# Packing, Polarity and Fit: A Nanobody Against a DUF4376 Domain Protein

The target is the DUF4376 domain-containing protein from Phenylobacterium deserti.

Target sequence: MPQPFEAFRRRKLAEVNAAYAEYLAKGFPTAPFEGEPEPETLQCRHDTDRTNWISLQIACFATRDAGLEGELIPAPGIRCTSNRMYRITYGDALARLWVLFDQANAAQANFWRLKDAVRDCPTRQALNDIDLSEGWP

Starting nanobody, numbered sequentially from its first residue: QVQLQESGGGLVQPGGSLRLSCAASGSTFSRLNMGWYRQAPGKQRELVAAITISGNTYYADSVKGRFTISRDNAKNTVYLQMNSLKPEDTAVYYCTASDGRDQGYYWGQGTQVTVSS

Predicted starting complex, target first:
């Protein structure tokens, strides 16, 4: 028969998953684009978003190796959470992607830390004491 | 809101060194990703160096091996040590900060660096 504590643990794990999804849904800040004073954010919510960014990163490395990092990325460019799109150089894209991946990886690491903390908790009191707002980059 | 104050710019001869500082206030500094952009006249701005909350660093290829970014969380300050300066490093250098929790992105006023004989 299921124990009340294990049902409570499962609920807390679901809350960790939700906190991570909520964090990712905000997007990741990037420097304002030339000619646009408002800050922008980049979406990296899931594997599909990350795969699309990795595809661009590969092209950025290839153009840098060829000395072509000053060329514009293909239209329509980078699409931000605002739905605005920006054709920037491969060099600018690479710099932005480096920052994006560092932040996304840090968020994923905090997600794993919180899941492990919940899974390893020995008591309801310890479970209640886990602060789901802690550690996000 | 985060406020950023740069210092340390100036005129220097080729081969010389400068150290830029940027003091941050208005948020918990250890939670900020910090960076330096530069913009030369008639050029687009470019990210020169960045240091994240995890301590990882990025450098543009044009400055690798010559510039070093570091942070002192106790002083709420990020530094850019610029060695072996070249005329092409002449630009206004802007301190930047970002906070992934609120999507804030912040700029300083900029400090002029001029490398000229």
């Amino acid at each position: 028969m299921p124990q009340p504590f294990e049902a409570f643990r499962r609920r807390k794990l679901a809350e960790v998953n939700a906190a991570y999804a909520e964090y990712l849904a905000k997007g990741f800040p990037t420097a304002p684009f030339e000619g646009e004073p408002e800050p922008e954010t980049l979406q990296c919510r899931h594997d599909t978003d990350r795969t699309n960014w990795i595809s661009l990163q590969i092209a950025c490395f290839a153009t840098r190796d060829a000395g072509l990092e000053g060329e514009l990325i293909p239209a329509p460019g980078i699409r931000c959470t605002s739905n605005r799109m920006y054709r920037i150089t491969y060099g600018d894209a690479l710099a932005r992607l480096w920052v994006l991946f560092d932040q996304a990886n840090a968020a994923q690491a905090n997600f794993w830390r919180l899941k492990d903390a919940v899974r390893d908790c020995p008591t309801r009191q310890a479970l209640n004491d886990i602060d789901l707002s802690e550690g996000w980059p | 809101q985060v406020q950023l104050q740069e210092s340390g710019g100036g005129l220097v001869q080729p081969g010389g060194s400068l150290r830029l500082s940027c003091a941050a206030s208005g948020s918990t500094f250890s939670r900020l990703n910090m960076g330096w952009y530069r913009q030369a006249p008639g050029k687009q701005r470019e990210l020169v160096a960045a240091i994240t909350i995890s301590g990882n660093t990025y450098y543009a290829d044009s400055v690798k091996g010559r510039f070093t970014i570091s942070r002192d969380n106790a002083k709420n300050t990020v530094y850019l040590q610029m060695n072996s300066l070249k005329p092409e490093d002449t630009a206004v250098y802007y301190c930047t900060a970002s906070d992934g929790r609120d999507q804030g992105y912040y700029w300083g006023q900029g400090t002029q660096v001029t490398v000229s004989s």

Nobody has measured binding here; the structures and the effects described below all come from a structure prediction model.

## CDR3 over the Lys26 to Pro32 stretch

The first round makes two replacements in the starting design, which serves as the template: aspartate in place of Ser54 in CDR2, and tryptophan in place of Tyr105 in CDR3. Ser54 only grazes the target's Asp102. Tyr105 does more, packing against the target's Thr30, Ala31 and Pro32. The double variant is a much poorer predicted binder, so the template stands. The model no longer settles on a clear placement for it, and no new contacts can be read. One likely contributor is charge, since Asp54 would put a second acid near the target's Asp102.

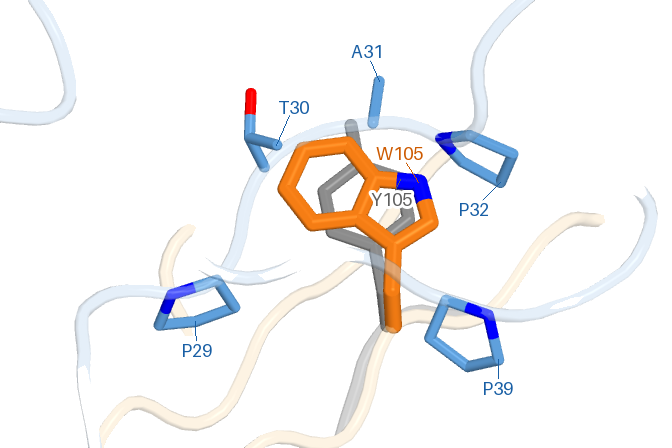
Tryptophan in place of Tyr105, with the old side chain in gray, the new one in orange and the target's Thr30, Ala31 and Pro32 among the residues in blue. Here and below, any dashes link polar atoms that lie close in one sampled model; some don't hold up in repeat predictions, and the text doesn't count them.

The next round stays within CDR3, with isoleucine in place of Arg101 and aspartate in place of Gln103. Arg101 makes only slight contact with the target's Lys26, Trp136 and Pro137, while Gln103 packs on the target's Lys26 and Thr41. Again the result is a much poorer predicted binder, and the template is kept. The variant has no reliable modelled pose. The old contacts do not explain the size of the drop: an acid near Lys26 might even have been expected to help.

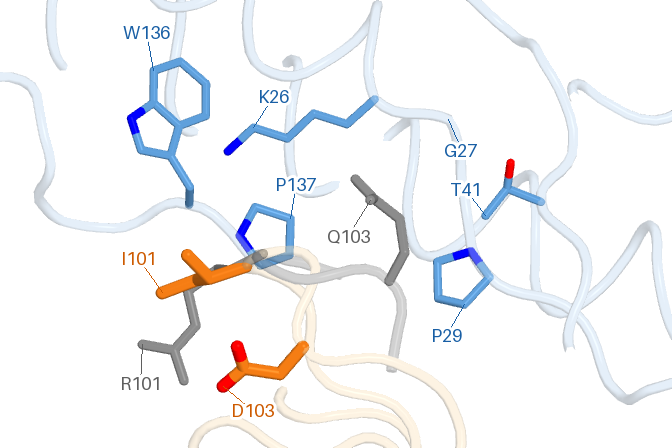
Isoleucine in place of Arg101 and aspartate in place of Gln103, laid onto the earlier design's pose near the target's Lys26, Thr41 and Trp136.

## Trp98, Trp136 and the loops that meet them

Attention moves to CDR2, where methionine comes in place of Ile53 and leucine in place of Tyr58. Ile53 packs on the target's Pro137. Tyr58 lies against Ala95 and Trp98, two helical residues of the target. The pair makes a poorer predicted binder, though the decline is less severe than in the earlier rounds, and the template does not change. Its interface cannot be modelled with confidence. Leucine keeps a nonpolar side chain at position 58 but gives up the aromatic ring facing Trp98, which may be part of the cost.

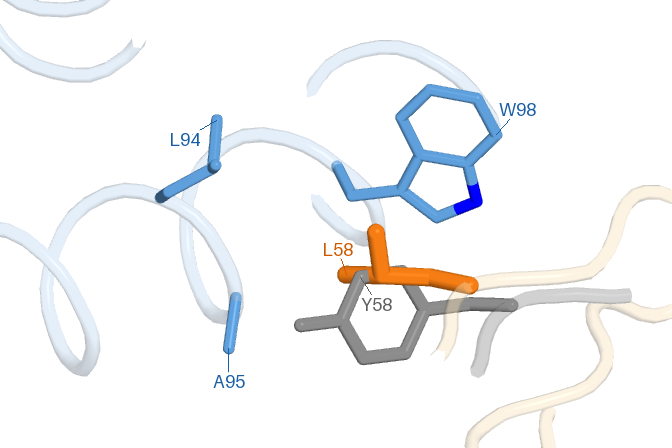
Leucine in place of Tyr58, beside the target's Ala95 and Trp98.

The following round joins CDR1 to CDR3: asparagine in place of Arg31, and leucine in place of Gly100. The Arg31 side chain hydrogen-bonds to the backbone of the target's Trp136. Gly100, with no side chain to offer, sits at the margin of contact with Tyr23, Pro29 and Pro137 of the target. With both replacements the design is a much poorer predicted binder, and neither is kept. No dependable pose emerges. Asparagine is shorter than arginine and uncharged, so it may fail to replace the contact at Trp136, but the leucine could equally be at fault.

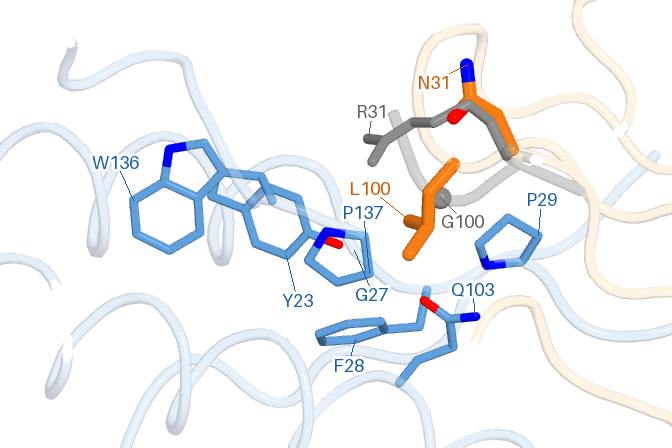
Asparagine in place of Arg31 and leucine in place of Gly100, near the target's Tyr23, Pro29 and Trp136.

Positions 54 and 105 now change together again, this time to histidine in place of Ser54 and serine in place of Tyr105. The template's contacts are as before: a light touch on the target's Asp102 from Ser54, and packing on Thr30, Ala31 and Pro32 from Tyr105. This variant, too, is a much poorer predicted binder and is set aside, with its placement on the target left uncertain. Serine is small and polar, so it probably cannot cover the surface that the tyrosine ring covers.

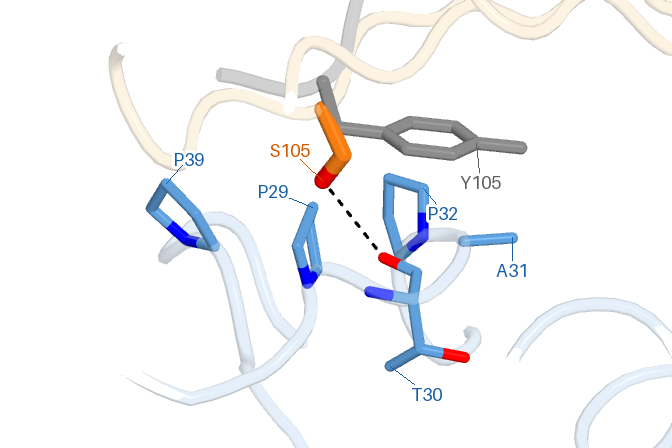
Serine in place of Tyr105, facing the target's Thr30, Ala31 and Pro32.

## The Tyr23 to Pro29 stretch and its neighbors

In this round isoleucine comes in place of Met34 in CDR1 and glutamine in place of Gly100 in CDR3. Met34 has no steady contact with the target, and Gly100 still only skims Tyr23, Pro29 and Pro137. The outcome is a better predicted binder, and both replacements pass into the template. Gln100 now hydrogen-bonds through its side chain to the backbone of the target's Tyr23 and Gly27, and packs on Tyr23, Lys26 and Pro29. Ile34 remains without steady contact. Elsewhere, the binder's Asn33 gains packing on the target's Val99 and a hydrogen bond to its Gln103, while Arg45 loses its salt bridge with Glu34. The polar side chain added at position 100 is a plausible source of the gain, although the two changes are not separated.

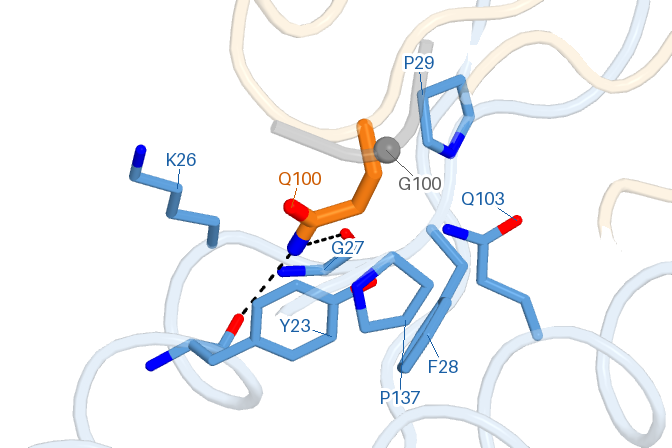
Glutamine in place of Gly100, among the target's Tyr23, Lys26, Gly27 and Pro29.

From the new template, the next round has serine in place of Thr57 and proline in place of Tyr58, neighbors at the end of CDR2. Thr57 hydrogen-bonds to the target's Trp98 through its own backbone, and Tyr58 packs on Ala95 and Trp98. The double variant is a poorer predicted binder, and the template holds. Ser57 has no steady contact, and Pro58 still meets Trp98 but no longer Ala95. Proline is smaller than tyrosine and has no aromatic ring, which probably leaves less of this surface covered.

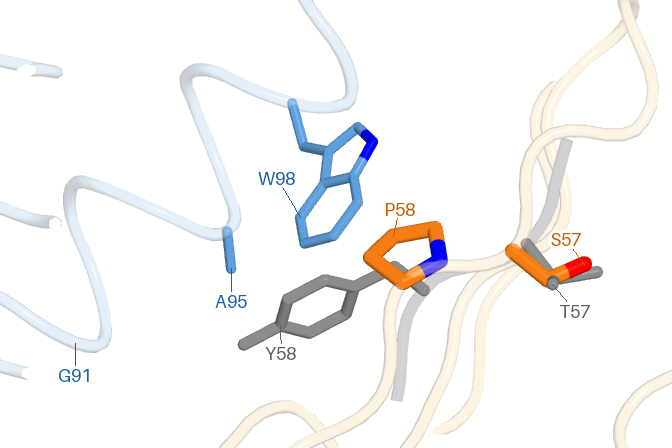
Serine in place of Thr57 and proline in place of Tyr58, near the target's Ala95 and Trp98.

Leucine in place of Ile53 and asparagine in place of Asp99 make up the next round. In the template, Ile53 packs on the target's Gln103 and Pro137, and Asp99 in CDR3 has marginal contact with Pro29. Predicted binding is much poorer, and the template remains. Leu53 keeps Pro137 but loses Gln103, and Asn99 touches Pro29 as faintly as its predecessor. Arg45 even regains its salt bridge with the target's Glu34. The contact changes are too modest to account for so large a fall.

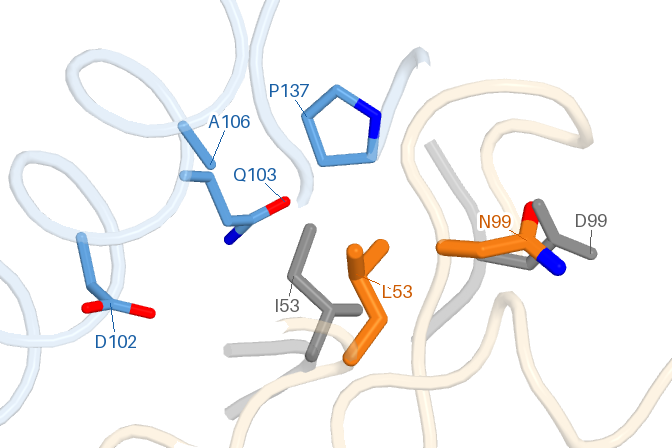
Leucine in place of Ile53 and asparagine in place of Asp99, with the target's Gln103 and Pro137.

Next come serine in place of Thr52 in CDR2 and arginine in place of Gln103 in CDR3. Thr52 hydrogen-bonds to and packs on the target's Asp102. Gln103 packs on the target's Lys26, and its side chain hydrogen-bonds to the backbone of Gly27. Together the changes give a poorer predicted binder, and the template is retained. Ser52 keeps its hydrogen bond to Asp102 without the packing. Arg103 packs on Lys26 and Thr41 and hydrogen-bonds to the backbone of Lys26. Setting one positive charge beside another may be unfavorable, though the aspartate variant also did badly, so charge cannot be the whole story at this position.

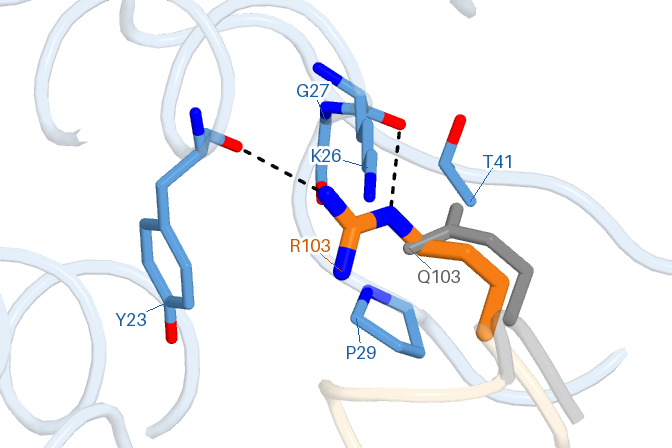
Arginine in place of Gln103, beside the target's Lys26, Gly27 and Thr41.

## Around Asp102 and Pro32

Here proline comes in place of Ser54 and arginine in place of Tyr105. In this template Ser54 hydrogen-bonds to the target's Asp102, while Tyr105 keeps its packing on Thr30, Ala31 and Pro32. The variant is a much poorer predicted binder and is not adopted; its modelled position is too unsure to interpret. Arginine is charged and lacks an aromatic ring, so it is probably a weak substitute for tyrosine against Ala31 and Pro32.

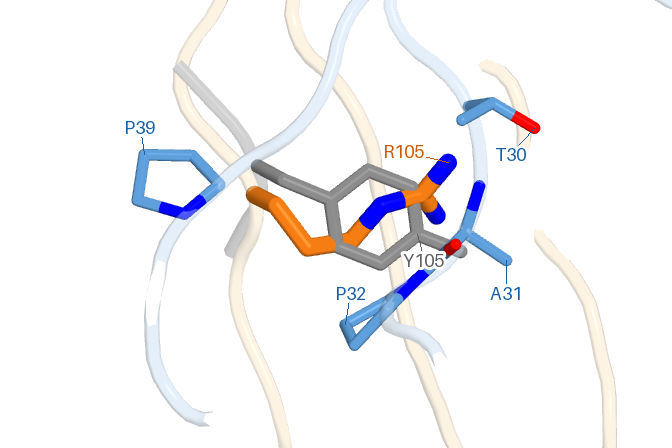
Arginine in place of Tyr105, facing the target's Thr30, Ala31 and Pro32.

The next round has asparagine in place of Arg101 and histidine in place of Tyr105, both in CDR3. Arg101 hydrogen-bonds to the target's Lys26 through its backbone, and Tyr105 packs as described. These replacements also yield a much poorer predicted binder, and the template is unchanged. Once more the model gives no trustworthy arrangement. Histidine does have an aromatic ring, but a smaller and more polar one, which may suit this patch less well.

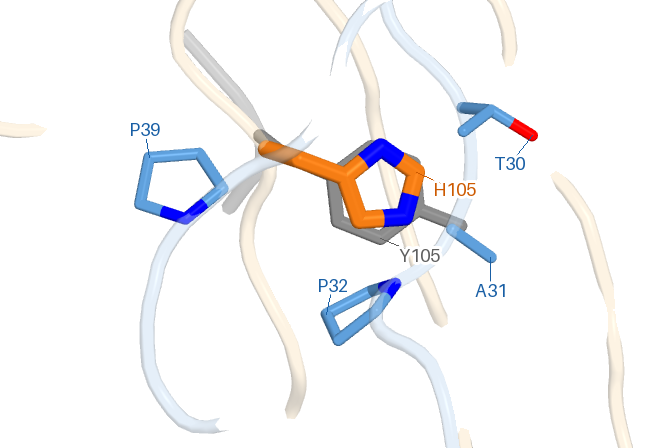
Histidine in place of Tyr105, near the target's Thr30, Ala31 and Pro32.

Tyrosine in place of Ile53 is then combined with lysine in place of Gly104. Ile53 packs on the target's Gln103 and Pro137, and Gly104 in CDR3 barely reaches Pro29. The result is a much poorer predicted binder, so the template carries on. Tyr53 packs on Ala106 and Pro137 instead, and Lys104 finds no steady partner. The binder's Asn33 also loses its packing on Val99. Tyrosine is much bulkier than isoleucine, and may disturb the contacts around it.

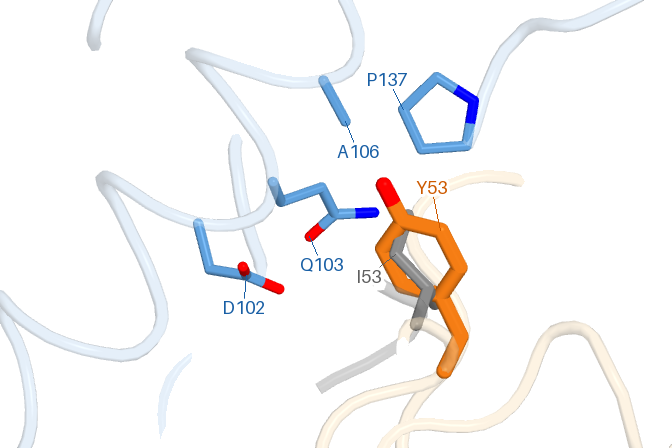
Tyrosine in place of Ile53, with the target's Gln103, Ala106 and Pro137.

Three replacements arrive together in the following round: tryptophan in place of Thr52, phenylalanine in place of Tyr58, and methionine in place of Gln103. Thr52 contacts the target's Asp102, Tyr58 packs on Ala95 and Trp98, and Gln103 meets Lys26 and the backbone of Gly27. The triple variant is a much poorer predicted binder, and none of the three is kept. Its pose is unresolved. Tryptophan is far larger than threonine and may crowd the surface near Asp102, but with three changes at once the blame cannot be assigned.

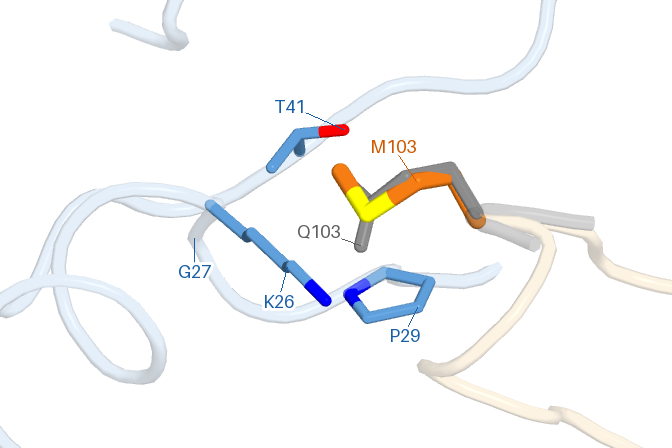
Methionine in place of Gln103, near the target's Lys26, Gly27 and Thr41.

## CDR2 at Asp102, CDR3 beside Tyr23

Serine in place of Thr52 returns, now paired with leucine in place of Ser54. Both old residues hydrogen-bond to the target's Asp102, and Thr52 also packs on it. This pair is a better predicted binder, and both changes enter the template. Ser52 keeps the hydrogen bond and packs on Trp98 as well as Asp102. Leu54 gives up its predecessor's hydrogen bond but packs on Asp102. Nearby, the binder's Asp61 forms a salt bridge with the target's Arg64. Leucine's larger side chain may offer more contact than serine's, though neither change is credited alone.

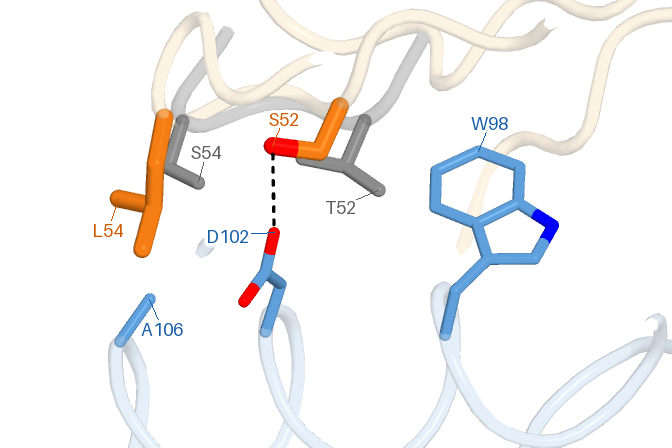
Serine in place of Thr52 and leucine in place of Ser54, near the target's Trp98 and Asp102.

The next round puts lysine in place of Ser52 and threonine in place of Tyr58. Ser52 holds the Trp98 and Asp102 contacts just described, and Tyr58 packs on Trp98. The variant is a much poorer predicted binder, which leaves the template as it is, and no clear interface is modelled. A lysine might be expected to attract Asp102, so the loss of the aromatic ring at position 58 is perhaps the likelier problem.

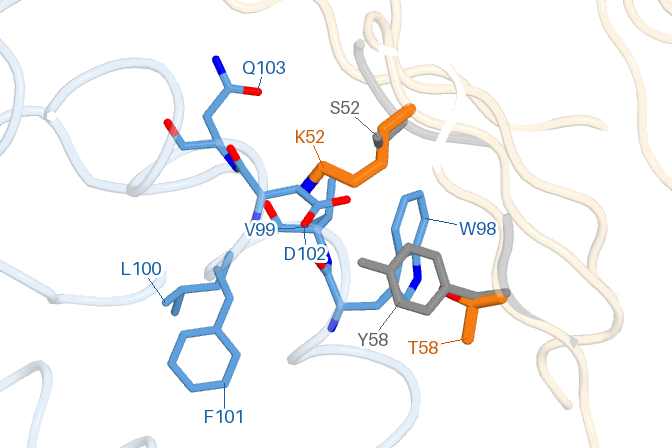
Lysine in place of Ser52 and threonine in place of Tyr58, laid onto the earlier design's pose near the target's Trp98 and Asp102.

CDR3 then takes three replacements: tyrosine in place of Gln100, serine in place of Gly104, and phenylalanine in place of Tyr105. Gln100 packs on the target's Tyr23, Phe28 and Gln103 and hydrogen-bonds to the backbone of Gly27. Gly104 grazes Pro29, and Tyr105 packs on the stretch from Pro29 to Pro32. Together they give a better predicted binder, and all three are carried forward. Tyr100 hydrogen-bonds to the backbone of Tyr23 and Leu24 and packs on Tyr23, Lys26, Gly27, Phe28, Pro29 and Gln103. Ser104 adds little, and Phe105 keeps Thr30, Ala31 and Pro32. Tyrosine's large ring with a polar group probably suits this mixed surface, but the three effects are not isolated.

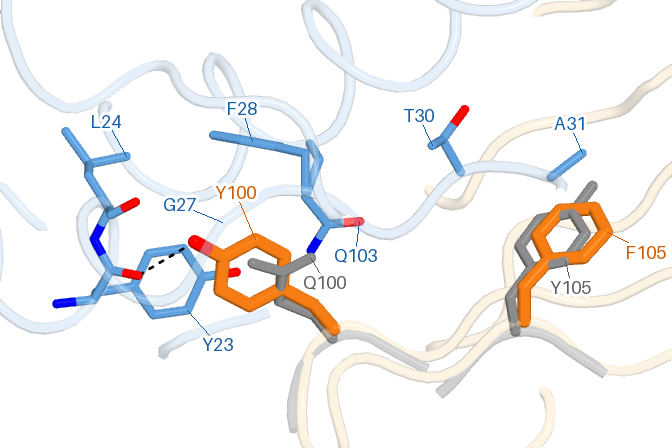
Tyrosine in place of Gln100 and phenylalanine in place of Tyr105, among the target's Tyr23, Leu24, Phe28 and Ala31.

Asparagine in place of Ser52 and methionine in place of Tyr100 form the next round. Ser52 contacts the target's Trp98 and Asp102, and Tyr100 has the broad set of contacts just listed. The variant is a much poorer predicted binder, and the template is untouched. The model offers no firm pose. Methionine is nonpolar and has no ring, so it probably cannot stand in for tyrosine here.

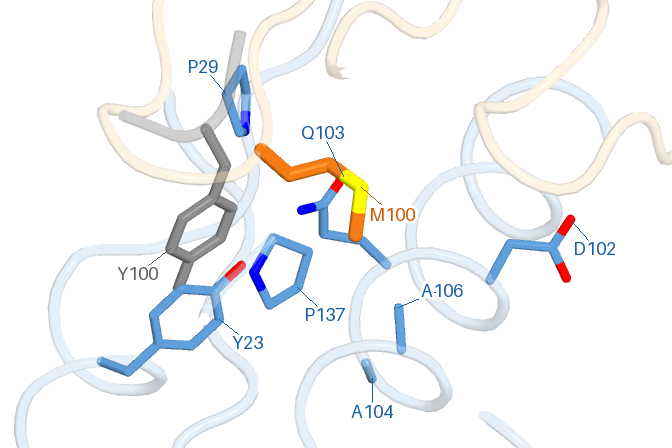
Methionine in place of Tyr100, laid onto the earlier design's pose near the target's Tyr23, Pro29 and Gln103.

## The assembled interface

The rounds end with the template that carries Tyr100, Ser104 and Phe105, together with the earlier Ile34, Ser52 and Leu54. Overall it is a much better predicted binder than the starting design, and its interface is modelled with confidence.

Final design: QVQLQESGGGLVQPGGSLRLSCAASGSTFSRLNIGWYRQAPGKQRELVAAISILGNTYYADSVKGRFTISRDNAKNTVYLQMNSLKPEDTAVYYCTASDYRDQSFYWGQGTQVTVSS

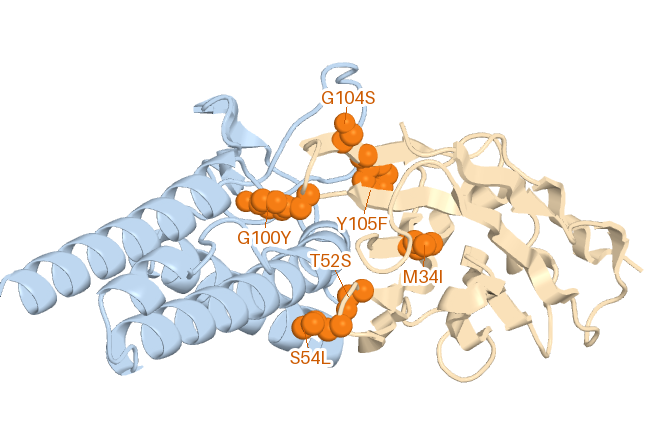
The whole final complex, with the target in pale blue, the binder in pale orange and the side chains that differ from the start as orange spheres.

## What this target wants from a binder

The predictions favor a broad CDR3 contact at two places. Position 100 does best with a side chain that both packs and hydrogen-bonds to the target's backbone around Tyr23 to Gly27: glutamine and then tyrosine appear in improved designs, while leucine and methionine appear in failures. Position 105 favors tyrosine or phenylalanine against Thr30, Ala31 and Pro32. Tryptophan, histidine, serine and arginine are all best avoided there, though each was modelled alongside another change.

In CDR2, a small hydroxyl residue, serine or threonine, suits position 52 beside Asp102, and tryptophan, lysine and asparagine do not appear to. Tyrosine is the safest choice at position 58 against Ala95 and Trp98, and isoleucine at position 53. Leucine at position 54 belongs to an improved pair; aspartate, histidine and proline fared badly there, but always alongside a change at position 105. Glutamine at position 103 outlasted aspartate, arginine and methionine, for reasons that remain unclear.

Because every round combined replacements, these preferences are hints about positions rather than isolated effects.